Client: My target is a DUF218 domain-containing protein from Cyanophyceae: MTALSGLIGSGCMIFGLPCLPPIIASPSTREPQAILVLGGSPSREKFAAQFALQHPQLPIFVSSGSPEEYAKYVFDRAGVDRSRIHLDYRAVDTVSNFTIMVKELQKRNITDVYVITSDFHMPRALVIGKIVLGSRGIEMYPVTIPSSIKSESPTKSLRDGLRSVFWLVTGS

My starting design is a 71-residue minibinder: MEAHLEYLKRKYHFTDEKFRHFERMIRNTVAEDGGNMPLAELYFREYLEIIGVSPADIEEFFRLLREAMAQ

The predicted pose of the binder on its target:
């Protein structure tokens, strides 16, 4: 009885057959095994955090993203387990994003990876990613974030001014 | 703006590396979200809050930033 409360779950055991949950997830099914976020605006980490909640077992690699404190804040606030997050700041361009991160993916035997970047950068990322990841047998699954519309001028002046002042203060 | 950045550096004991992270965040946000300046400002404000900059100092930073943009 007892049997009745077990009816839903344990009933399967009693009959031994009809509720064998199918082991549907075939090892041969190609599913991404990680999330790779290409560095850029914090919008990429914010999107990646929400995307990661829908893929709760996948490790997340962020290549040259937001400052460490901010990236951690973004993922913590979204509720993404910090143990999933791998921040790397070695890359300086799209090519190095992939040549550096392919090694990290290979170490973990990852063969299929989501790649998150803006729609503006995705064409370049696809070309470079297919070459670099593909050369190591890693399949890329692009995930595109809509970018802001280009307007120009005022933001360029701000960037150049701030870069110049930061250079004066830091020597860099 | 420069005087305020040096003030922030001394008051909050920021390293030169922290300022380089600051510049990188600005550069990346401008490159991708510069057409949405309110969003870019939101990100910078959040970062400043997280690393412990007081509201008054944040407000002064953005006041000076807007003045620089008007130039």
């Amino acid at each position: 009885m007892t049997a009745l409360s077990g009816l839903i779950g344990s009933g399967c055991m009693i009959f031994g057959l009809p509720c064998l949950p199918p082991i549907i997830a075939s090892p041969s099914t190609r599913e991404p095994q990680a999330i790779l976020v290409l560095g850029g605006s914090p919008s990429r980490e914010k999107f990646a955090a929400q995307f990661a909640l829908q893929h709760p077992q996948l490790p997340i690699f962020v290549s040259s993203g937001s400052p460490e404190e901010y990236a951690k804040y973004v993922f913590d606030r979204a509720g993404v387990d910090r143990s999933r997050i791998h921040l790397d700041y070695r890359a300086v361009d799209t090519v190095s994003n992939f040549t550096i991160m392919v090694k990290e993916l290979q170490k973990r035997n990852i063969t299929d990876v989501y790649v998150i970047t803006s729609d503006f950068h995705m064409p370049r990322a696809l070309v470079i990613g297919k070459i670099v990841l593909g050369s190591r047998g890693i399949e890329m699954y692009p995930v595109t974030i809509p970018s802001s519309i280009k307007s120009e001028s005022p933001t360029k002046s701000l960037r150049d001014g701030l870069r110049s002042v930061f250079w004066l203060v830091t020597g860099s | 703006m420069e005087a305020h950045l040096e003030y922030l550096k001394r008051k909050y004991h920021f390293t030169d590396e922290k300022f380089r992270h600051f510049e990188r965040m600005i550069r990346n946000t401008v490159a991708e979200d510069g057409g949405n300046m309110p969003l870019a400002e939101l990100y910078f404000r959040e970062y400043l809050e997280i690393i412990g900059v007081s509201p008054a100092d944040i407000e002064e930073f953005f006041r000076l930033l807007r003045e620089a943009m008007a130039q």

How does it sit?

Consultant: Mainly through its second and third helices. Binder Met25, Tyr47 and Ile50 cover a patch formed by target Pro42, Pro67, Tyr70 and Tyr73. Binder Glu32, Asp33 and Tyr43 meet the target's polar Ser41, Ser43 and Arg44, while binder Glu46 pairs with target Lys46 and Arg77. These structures and all the changes in binding are predictions, not measurements.

Client: What does the first trial, M25E, do?

Consultant: Predicted affinity falls sharply. Binder Met25, in helix 2, rests against target Pro42, Pro67 and Tyr70; with glutamate, no reliable pose emerges. Burying a charge among those rings is probably costly.

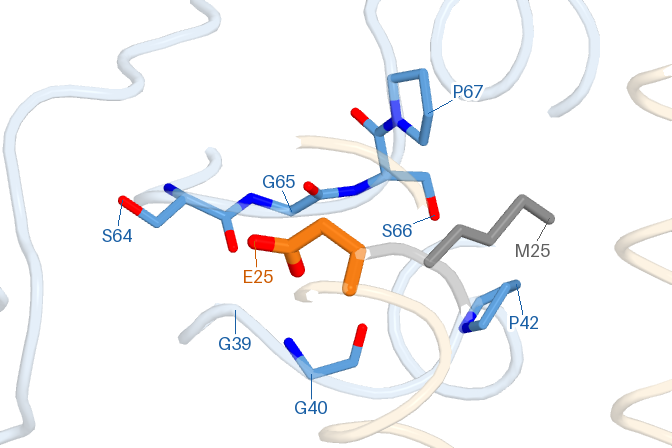
M25E near target Pro42 and Pro67, laid onto the earlier pose, with the old side chain gray, the new one orange and target residues blue. In every panel, a dashed line is a polar contact in that particular model; some don't hold up in repeat predictions, and the text doesn't count them.

Client: And D33A, further along that helix?

Consultant: Computed binding goes down steeply. The aspartate hydrogen-bonds to target Ser41, Ser43 and Ser148. Alanine's methyl cannot accept those bonds, which may be why the binder has no dependable placement.

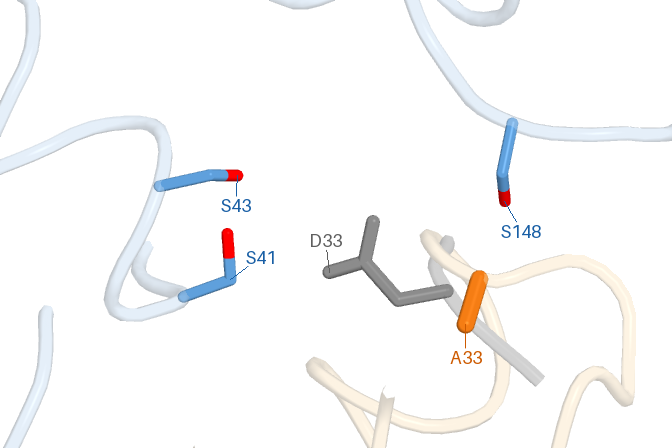
D33A beside target Ser41, Ser43 and Ser148.

Client: What about F22V?

Consultant: The prediction is about level, so the substitution is not kept. Binder Phe22, in helix 2, lies against target Phe166, whereas valine only grazes target Pro67. Binder His21 gains contacts with target Gly65, Ser66 and Tyr89, perhaps offsetting the lost packing.

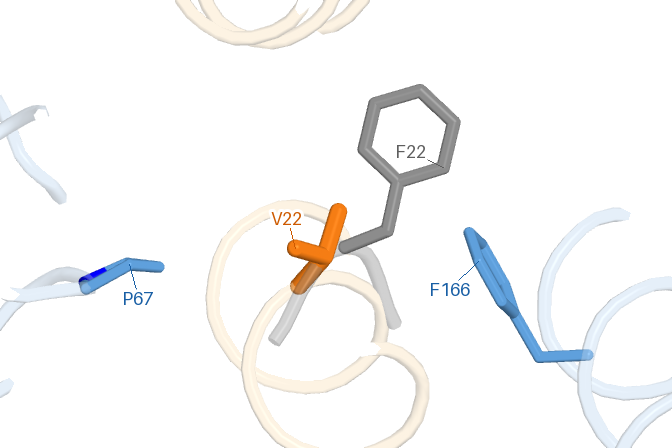
F22V with target Pro67 and Phe166.

Client: How does D33Y fare?

Consultant: It underperforms in silico. Aspartate's bonds to the three target serines give way to an uncertain pose. Tyrosine can hydrogen-bond too, so this result and alanine's together suggest a preference for a compact carboxylate.

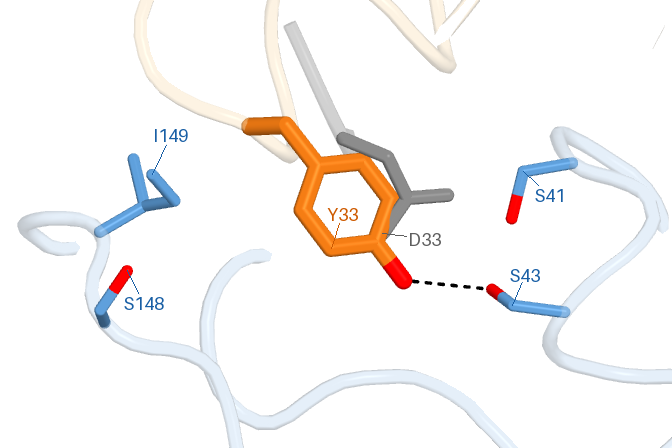
D33Y among target Ser41, Ser43, Ser148 and Ile149.

Client: What happens with E17R?

Consultant: Predicted affinity rises greatly, and this becomes the parent sequence. Binder Glu17, in helix 2, has no lasting partner, but arginine forms a salt bridge with target Glu68. Binder His21 also gains packing against target Tyr89, while binder Phe19 leaves target Val169 and Thr170. Replacing a negative charge near the target's glutamate plausibly helps.

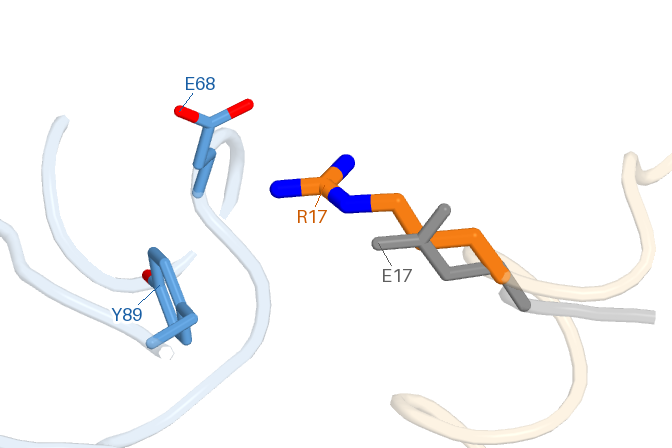
E17R near target Glu68 and Tyr89, with the old binder laid onto the new pose.

Client: And Y47V, in helix 3?

Consultant: The modelled interface deteriorates badly. Binder Tyr47 lies against target Pro67 and Tyr70. Valine touches both, plus target Pro42, but the binder shifts and its Met25 loses target Tyr70. The large ring may hold the helices at a spacing that suits their other contacts.

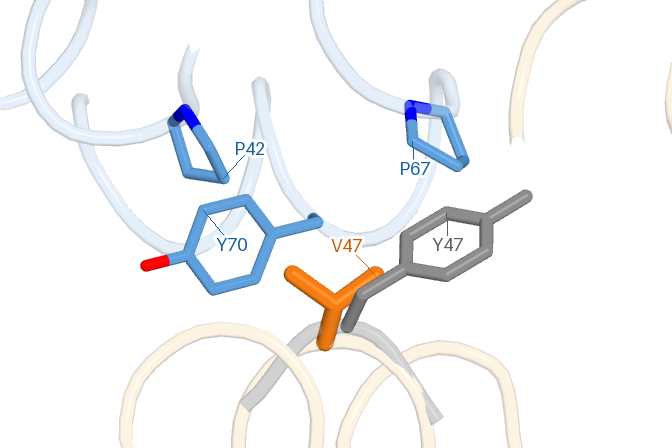
Y47V with target Pro42, Pro67 and Tyr70, the old binder overlaid on the new pose.

Client: What does E32D do?

Consultant: It comes out behind in the prediction. Aspartate keeps the hydrogen bond to the backbone of target Ser41 and the salt bridge with target Arg44, but loses glutamate's packing against target Gly40. The charge is unchanged, so reach from helix 2 appears to matter.

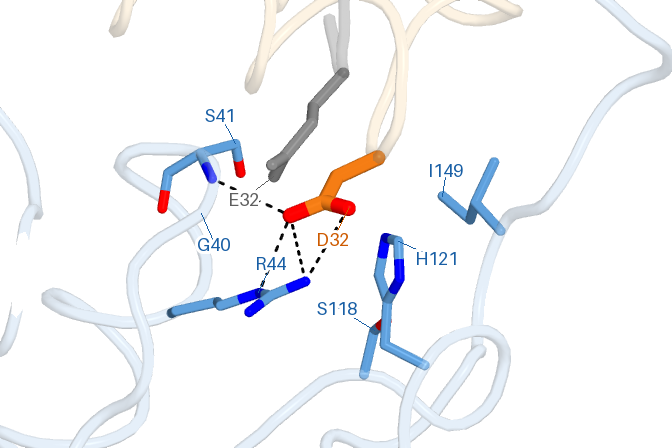
E32D beside target Gly40, Ser41 and Arg44.

Client: How about R24T?

Consultant: Computed binding goes down. Binder Arg24, in helix 2, brushes target Ser64 and Ala91, while threonine makes no persistent contact. The longer side chain may be useful, though such light contacts explain little.

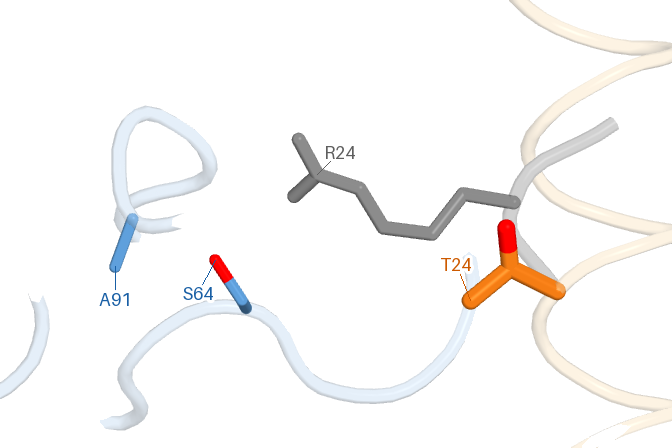
R24T with target Ser64 and Ala91.

Client: And R17W?

Consultant: Predicted affinity holds about steady, and arginine stays. Tryptophan trades the salt bridge with target Glu68 for packing against target Tyr89. The bridge therefore seems replaceable: either contact may serve, or the shared benefit may be the absence of the original glutamate.

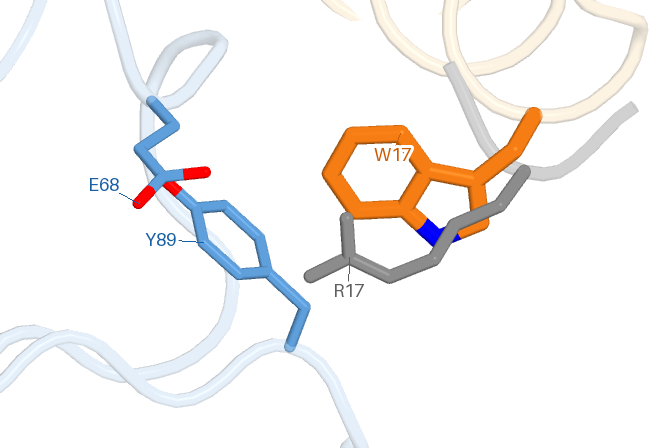
R17W near target Glu68 and Tyr89.

Client: What comes of N28G?

Consultant: Computed binding is essentially unchanged, so the parent sequence stands. Binder Asn28, in helix 2, sits against target Gly40, and glycine only skims target Gly40 and Ser41. That side chain apparently adds little.

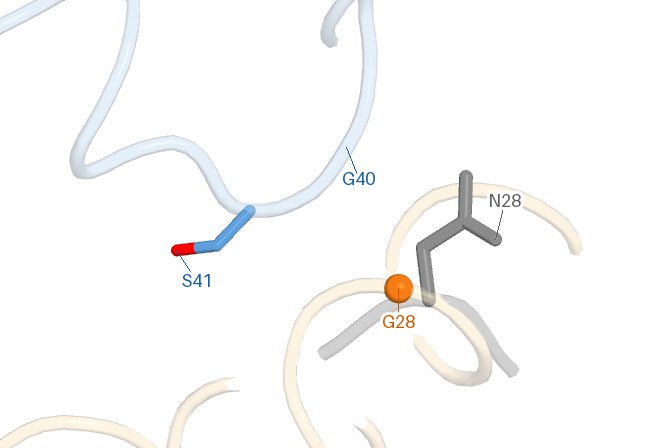
N28G beside target Gly40 and Ser41.

Client: What about L39S?

Consultant: It underperforms heavily in silico. Binder Leu39, in helix 3, just reaches target Ser43, and serine has no stable contact. The pose moves, breaking the hydrogen bond from binder Tyr43 to target Ser43 and the bridge from binder Glu46 to target Arg77. Leucine may support the helix arrangement that positions those neighbours.

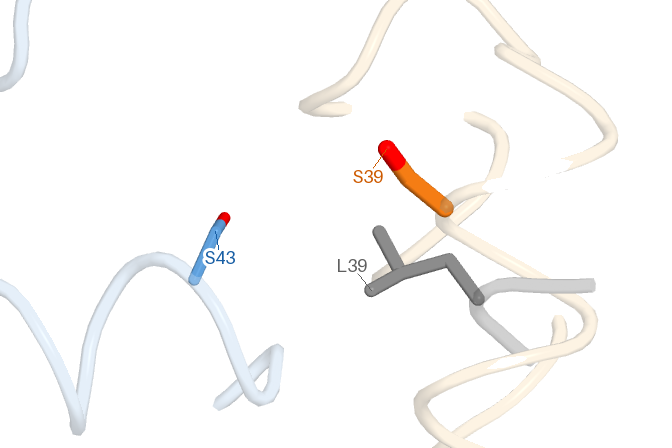
L39S near target Ser43.

Client: How does E46A turn out?

Consultant: Predicted affinity falls a long way. From helix 3, binder Glu46 forms salt bridges with target Lys46 and Arg77, hydrogen-bonds to target Tyr70, and leans on that ring and target Tyr73. Alanine's side chain can make none of those polar links, and no trustworthy pose results.

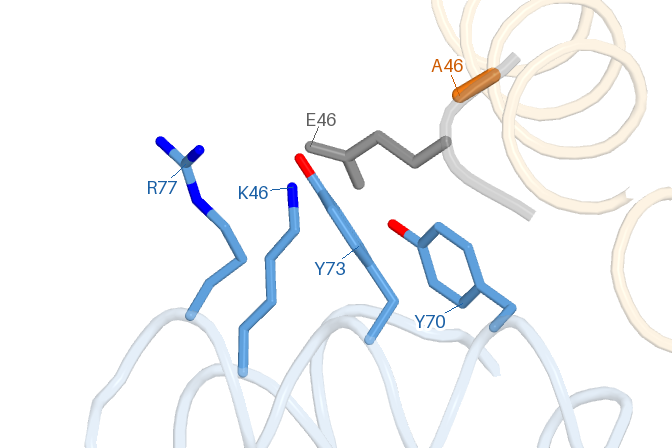
E46A with target Lys46, Tyr70, Tyr73 and Arg77.

Client: And E46W at the same position?

Consultant: It comes out far behind in the prediction, again without a clear placement. Tryptophan offers ample surface for the target's tyrosines but no charge for its Lys46. With small and large replacements both losing, the carboxylate is probably what counts.

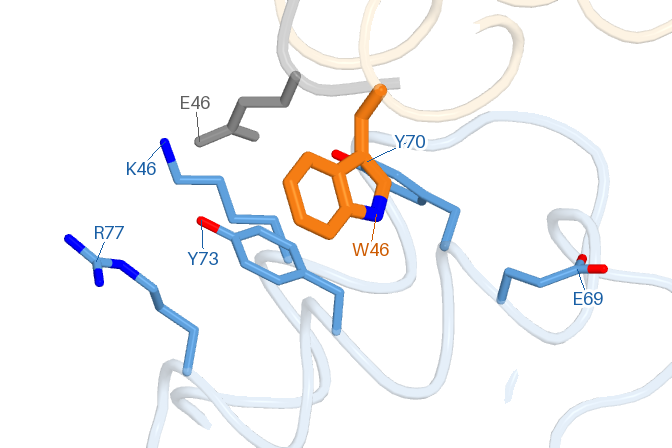
E46W among target Lys46, Glu69, Tyr70, Tyr73 and Arg77.

Client: What does F62L, in helix 4, do?

Consultant: The modelled interface improves, and the substitution joins E17R in the parent sequence. Neither phenylalanine nor leucine consistently touches the target. Elsewhere, binder Glu32 gains packing against target Phe120, and binder Glu46 loses its bridge to target Arg77. An adjustment within the binder is possible, but the contacts do not establish the cause.

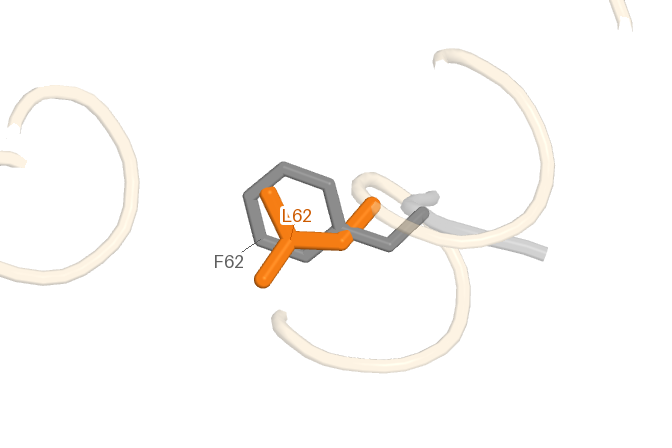
F62L, with no target residue close enough to be drawn.

Client: And I50V?

Consultant: It roughly ties in silico and is not carried forward. Binder Ile50, in helix 3, contacts target Tyr70 and Tyr73; valine contacts target Glu69 and Tyr73. Either branched hydrophobic side chain seems adequate here.

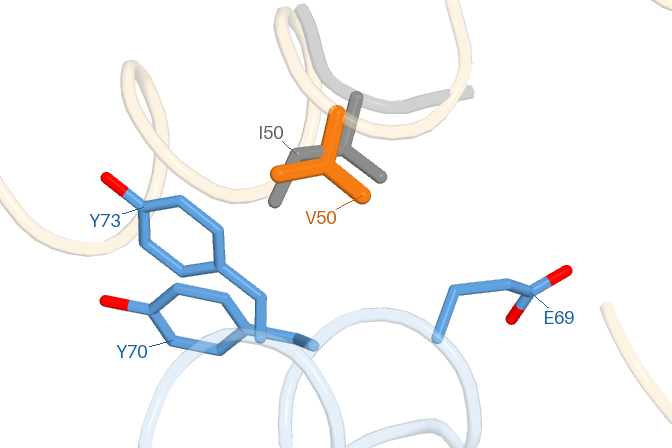
I50V beside target Glu69, Tyr70 and Tyr73.

Client: What happens with Y43K?

Consultant: Computed binding goes down sharply. Binder Tyr43, in helix 3, nestles against target Pro42, Ser43 and Lys46 and hydrogen-bonds to that serine. Lysine keeps the proline and serine contacts, including the bond, but loses target Lys46. Removing the ring and placing a positive charge near that lysine are both plausible costs.

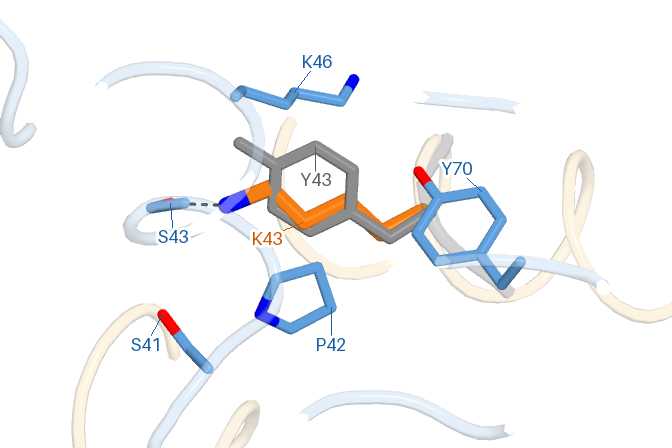
Y43K with target Ser41, Pro42, Ser43, Lys46 and Tyr70.

Client: Which design is best overall?

Consultant: The one carrying E17R and F62L, which comes out far ahead of the start in the prediction and has a confidently modelled interface: MEAHLEYLKRKYHFTDRKFRHFERMIRNTVAEDGGNMPLAELYFREYLEIIGVSPADIEEFLRLLREAMAQ

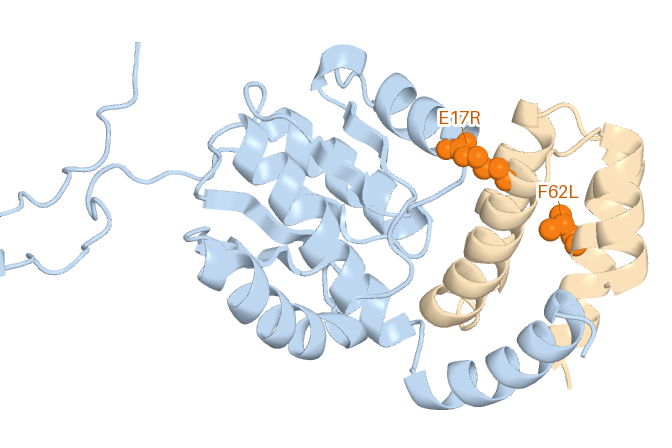
The final complex, with the target pale blue, the binder pale orange and the E17R and F62L side chains as orange spheres.

Client: So what does this target want from a binder?

Consultant: The predictions favor a hydrophobic centre flanked by well-placed acids. Binder Met25 and aromatic Tyr47 cover the target's Pro42, Pro67 and Tyr70 patch, with binder Tyr43 alongside. The binder's acids are a short Asp33 for target Ser41 and Ser43, a longer Glu32 for target Gly40 and Arg44, and Glu46 for target Lys46 and Tyr70.

At binder position 17, they favor arginine or tryptophan over glutamate, although the bridge to target Glu68 is not among the final model's contacts. They also favor binder Arg24, which ends up hydrogen-bonded to target Ser64, and leucines at binder positions 39 and 62, despite little direct contact. Binder positions 22, 28 and 50 each tolerate a smaller residue. The predictions disfavor putting a charge at binder position 25 or 43, shrinking its Tyr47, shortening its Glu32, or removing the carboxylate of its Asp33 or Glu46.